The target is a RapZ C-terminal domain-containing protein from Actinomycetota.

Target sequence: MQVSVMSFGFKHGVPADVDMVLDCRFLPNPHWVEELRPQTGKDEPVRDYVLGSDLAQGFLDGLDGLLDVLLPAFRAEGKAYLTVAFGCTGGRHRAVAISEEVARRLRDKGLQLGVSHRDVSRDP

Starting nanobody, numbered sequentially along the chain: QVQLQESGGGLVQPGGSLRLSCAASGFTISRNYMYWVRQAPEKGLEWVSVIVLNSGTTYYADSVKGRFTVSRDNAKNTLYLQMNSLKPEDAAQYYCAKGPGTDSRLNFDVRGQGTQVTVSS

All structures and changes in binding described here are computed predictions, not measurements.

## Step 1: Position 52

V52→I, in the binder's CDR2, ranks about the same as the starting design. Valine rests against target Y49, and so does isoleucine, whose extra carbon finds no new partner. Elsewhere, binder N54 and T102 lose contacts with target G52 and N29, respectively. The starting design remains the template, the best design so far, on which each step builds and against which it is judged.

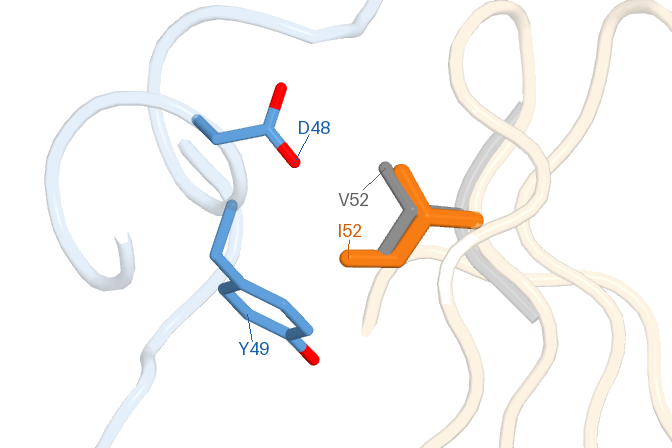
V52→I beside target D48 and Y49, with the old side chain gray, the new one orange and target residues blue. Dashes in these pictures mark polar contacts in a single prediction; only those that persist from model to model count as bonds in the text.

## Step 2: Positions 101 and 105

G101→L + R105→L, both in CDR3, ranks far better. Position 101 keeps its main-chain hydrogen bond to target N29 and now also lays a side chain against target W32. R105 has no steady partner, whereas its replacement reaches the same tryptophan. Binder Y59 also gains contact with target Y49.

Covering the broad indole ring with aliphatic side chains is a plausible source of the gain, though neither leucine can be credited alone. Both enter the template.

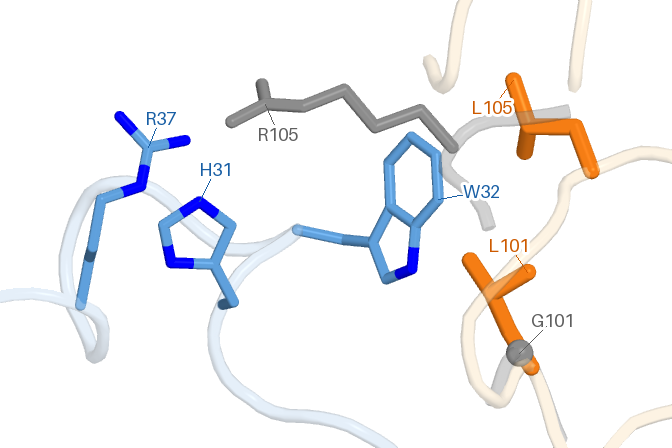
G101→L + R105→L with target H31, W32 and R37.

## Step 3: Position 101

With L101→N, the design ranks worse. Asparagine preserves the backbone bond to target N29 and still lies against W32, while binder Y59 loses touch with target Y49. Since the two side chains are similar in size, the likely difference is chemical: a polar amide covers an aromatic ring less favorably than a hydrocarbon does. Leucine stays.

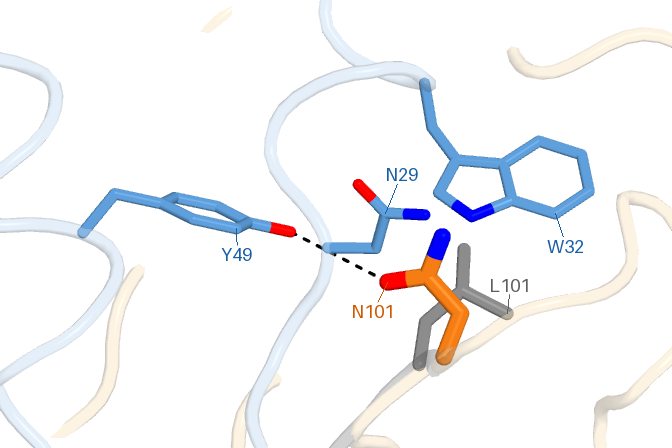
L101→N with target N29, W32 and Y49.

## Step 4: Positions 35 and 104

Y35→F + S104→R ranks far worse. In CDR1, Y35 hydrogen-bonds to target Y49; phenylalanine lacks the hydroxyl and hardly reaches that residue. Position 104 only grazes target W32, as either serine or arginine. The missing hydrogen bond is the more visible explanation, but a cost from the added charge cannot be excluded. Neither substitution is kept.

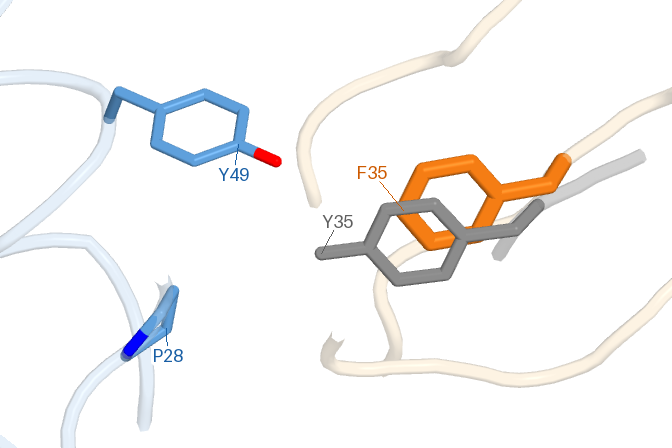
Y35→F beside target P28 and Y49.

## Step 5: Position 59

The CDR2 substitution Y59→F ranks worse than the template. The ring still sits against target V33, E35 and L36, but no longer meets Y49. The tyrosine hydroxyl may provide useful reach or polarity, even with no hydrogen bond evident. Tyrosine is retained.

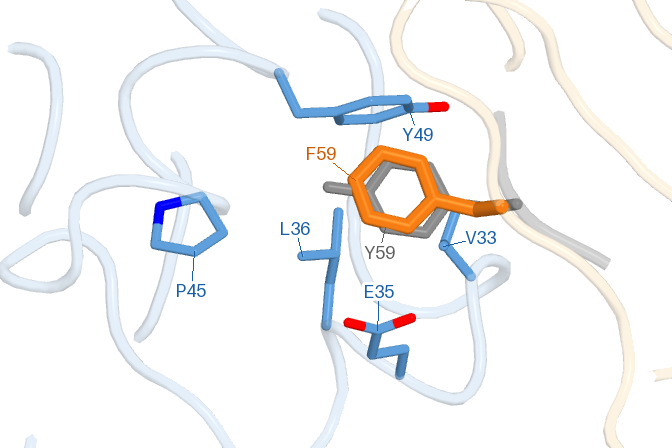
Y59→F among target V33, E35, L36, P45 and Y49.

## Step 6: Position 54

N54→T ranks worse. Here asparagine only brushes target G52, whereas threonine fits against it and hydrogen-bonds to its backbone. These added contacts do not explain the decline, and the template keeps N54.

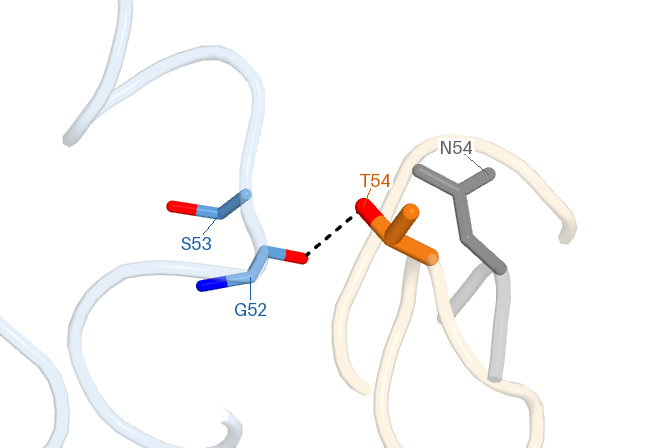
N54→T beside target G52 and S53.

## Step 7: Position 33

Y33→H, in CDR1, ranks better. Histidine keeps tyrosine's packing against target P28 and Y49 and its hydrogen bond to the Y49 backbone, but gives up S53. Binder V52 and Y59 also lose contact with target Y49. The smaller ring may supply the same polar interaction with an easier fit, although the contacts alone do not account for the gain. H33 is carried forward.

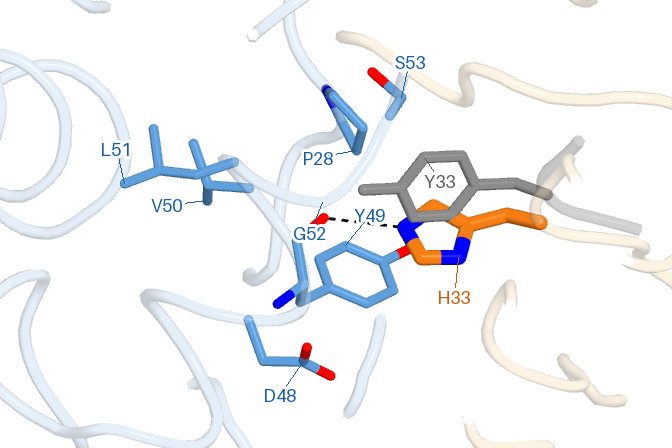
Y33→H with target P28 and the stretch from D48 to S53.

## Step 8: Positions 33 and 100

The pair H33→D + P100→V ranks far worse. Aspartate loses both the packing and the backbone hydrogen bond at target Y49, and scarcely meets P28. The bond from binder Y35 to target Y49 also disappears, though binder V52 and Y59 regain contact there. Valine extends position 100 from target P28 to L27 and L55 as well.

Placing a short, charged group on a largely nonpolar patch probably outweighs the new packing, but the two effects are not separated. The template is unchanged.

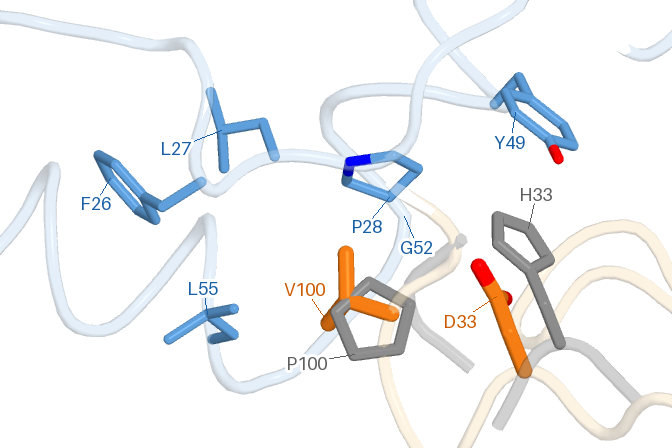
H33→D + P100→V with target F26, L27, P28, Y49, G52 and L55.

## Step 9: Position 103

D103→W gives a design that ranks worse. This CDR3 aspartate forms a salt bridge with target R94 and hydrogen bonds with N29 and T89. Tryptophan trades them all for packing against target R25. Bulk appears to be a poor replacement for a carboxylate among these polar partners, and D103 stays.

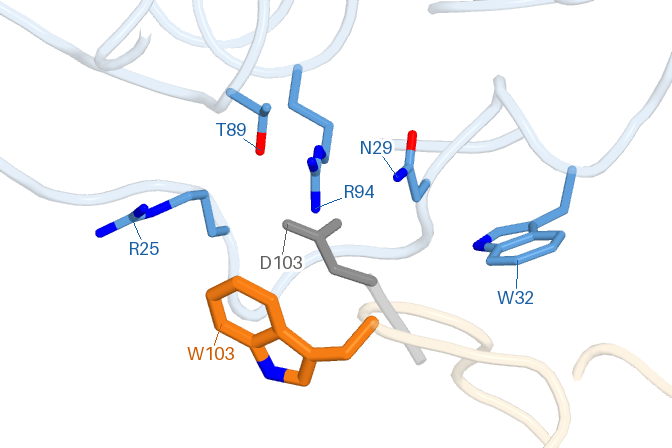
D103→W among target R25, N29, W32, T89 and R94.

## Step 10: Position 53

L53→G, in CDR2, ranks better. Leucine lies against target G52 and S53, while glycine makes only glancing contact with G52. The new contacts appear in CDR1: binder R31 adds packing and a main-chain hydrogen bond with target D54, and binder H33 reaches target G52. Framework residue D62 meanwhile loses its packing and backbone hydrogen bond with target E34.

Removing the side chain may let the neighboring loop settle closer to the target. G53 joins the template.

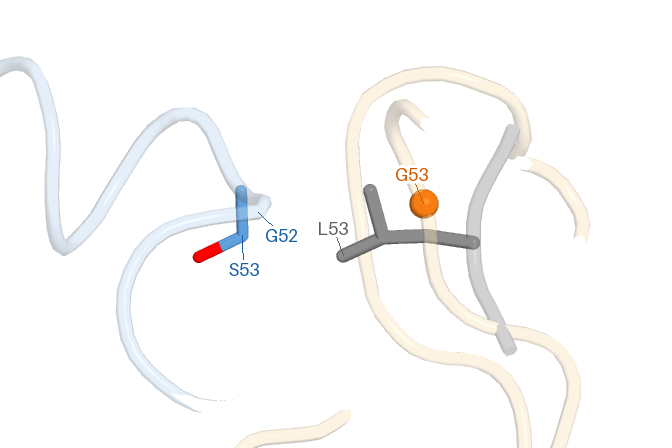
L53→G beside target G52 and S53.

## Step 11: Positions 100 and 101

Together, P100→Y + L101→M rank worse. Tyrosine meets target P28 and L55 as proline does, and methionine keeps leucine's contacts with target N29 and W32. The unchanged partners leave the result unexplained. Loss of proline's rigidity is one possibility, but either substitution could be responsible, and both are dropped.

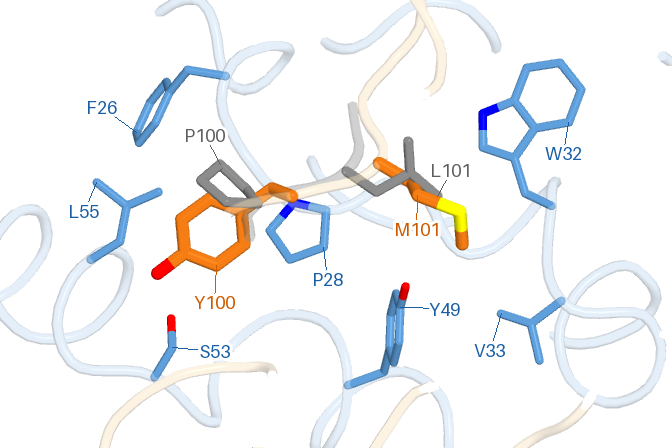
P100→Y + L101→M with target residues including P28, W32 and L55.

## Step 12: Positions 33 and 35

H33→W + Y35→M ranks far worse. Tryptophan retains the interactions with target P28 and Y49 and exchanges G52 for S53. Methionine has no stable partner, so the hydrogen bond from position 35 to target Y49 is lost. Among other shifts, binder V50 leaves that tyrosine as binder Y59 returns to it.

As in step 4, removing Y35 accompanies a large decline, which suggests that its hydroxyl matters, although crowding by tryptophan could contribute. The template stands.

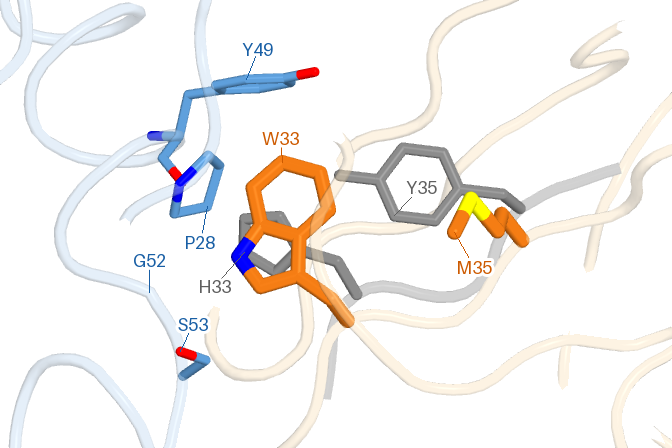
H33→W + Y35→M with target P28, Y49, G52 and S53.

## Step 13: Position 101

L101→W leaves the ranking essentially unchanged. Like leucine, tryptophan bonds through its backbone to target N29 and lies against W32, although binder W47 loses its own contact with that ring. Set beside step 3, this suggests that nonpolar surface matters more here than exact shape. Leucine remains in the template.

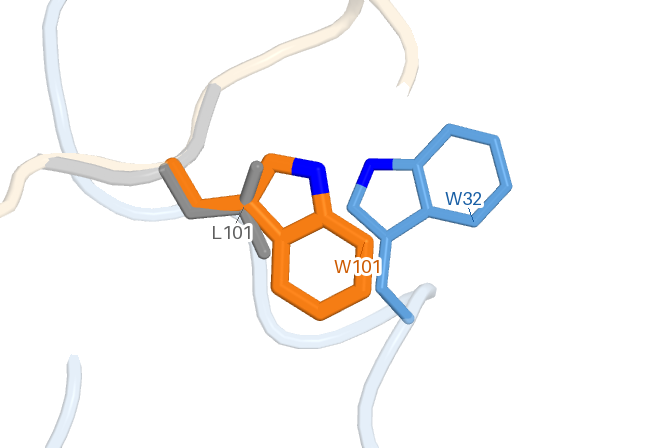
L101→W beside target W32.

## Step 14: Positions 31 and 105

R31→G + L105→V ranks about level with the template. Glycine forfeits the salt bridge and packing with target D54 but keeps the main-chain hydrogen bond. The shorter valine hardly reaches target W32, from which binder W47 also withdraws. New contacts, from binder N54 to target S53 and binder T57 to target D48, may compensate, or the lost ones may be worth little. Neither substitution is adopted.

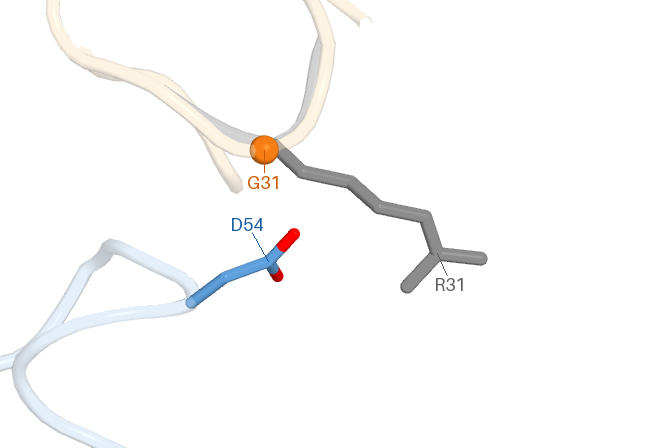
R31→G beside target D54.

## Step 15: Position 53

With G53→R, the design ranks far worse. Unlike glycine, arginine packs along target G52, S53 and D54, hydrogen-bonds to the G52 backbone and forms a salt bridge with D54. However, binder R31 loses its packing and main-chain bond with target D54, and binder N54 loses its main-chain bond with target G52.

As with leucine, a large side chain here seems to make its own contacts at the expense of close backbone pairing nearby. Glycine stays.

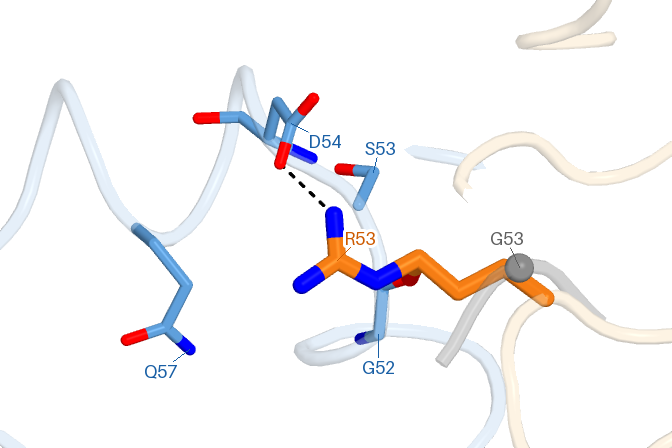
G53→R with target G52, S53, D54 and Q57.

## Step 16: Position 59

Y59→T ranks worse. Threonine still touches target V33 and E35 but falls short of L36. Binder W47 loses target W32, while binder T57 gains a hydrogen bond to target D48. Taken with step 5, this suggests that the site prefers the whole tyrosine, ring and hydroxyl together, and the template keeps it.

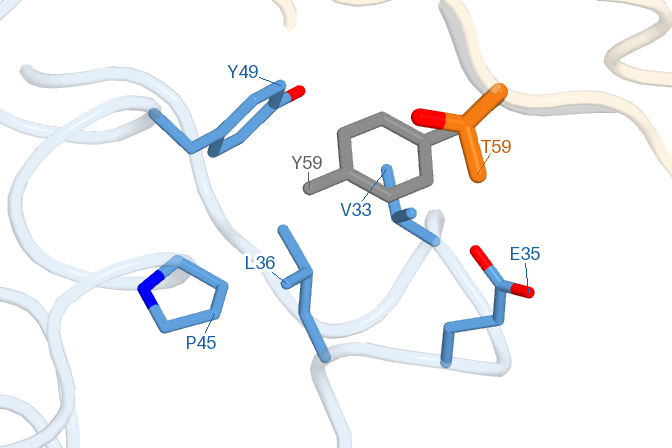
Y59→T among target V33, E35, L36, P45 and Y49.

## Step 17: Position 54

N54→R makes no appreciable difference to the ranking. Arginine keeps asparagine's packing and main-chain bond with target G52 and extends to S53 and Q57, without evident benefit. A backbone interaction can tolerate different side chains, though the branched threonine of step 6 may suit this loop less well. The substitution is not retained.

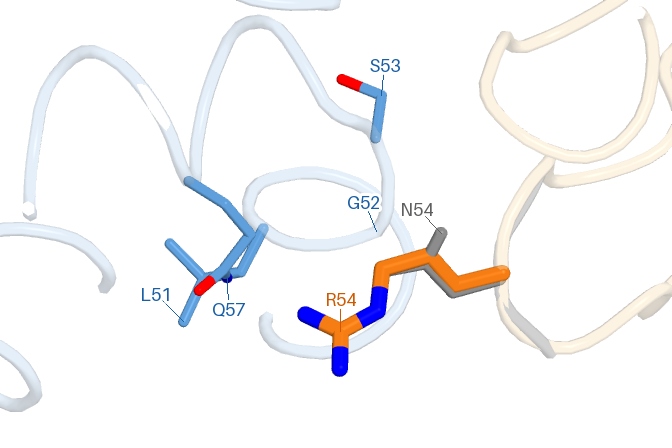
N54→R with target L51, G52, S53 and Q57.

## The resulting design

The best design is the template set in step 10, carrying Y33→H + L53→G + G101→L + R105→L. It ranks far better than the starting nanobody, and its interface is predicted with confidence.

Final sequence: QVQLQESGGGLVQPGGSLRLSCAASGFTISRNHMYWVRQAPEKGLEWVSVIVGNSGTTYYADSVKGRFTVSRDNAKNTLYLQMNSLKPEDAAQYYCAKGPLTDSLLNFDVRGQGTQVTVSS

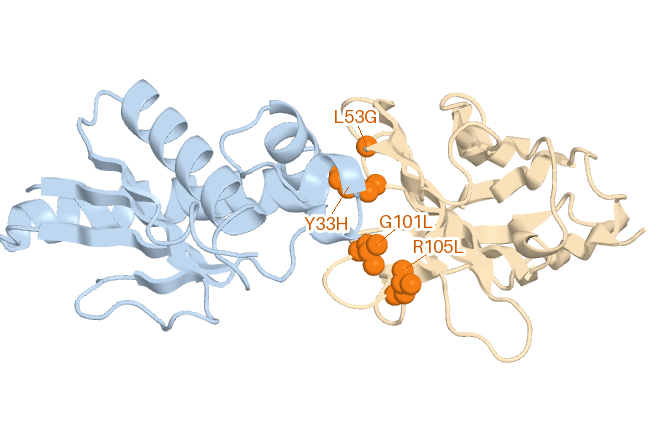
The final complex, with the target pale blue, the binder pale orange and side chains that differ from the start as orange spheres.

## What the target wants from a binder

The predictions favor nonpolar cover for target W32, supplied by leucines at binder positions 101 and 105, with tryptophan tolerated at 101. Around target P28 and Y49, they favor a compact hydrogen-bonding ring, histidine, at 33. Tyrosine at 35 and proline at 100 also appear worth keeping, though both are changed only in paired substitutions. Tyrosine at 59 suits target V33, E35 and L36, and aspartate at 103 complements target R94 and N29. Glycine at 53 seems to leave room for backbone pairing with target G52 and D54.

The predictions disfavor bulk at 53, threonine at 54, a trimmed side chain at 59, a small polar amide at 101 and a large aromatic in place of the carboxylate at 103. They also argue against adding contacts at the cost of the hydrogen bonds to target Y49 and the nearby backbone.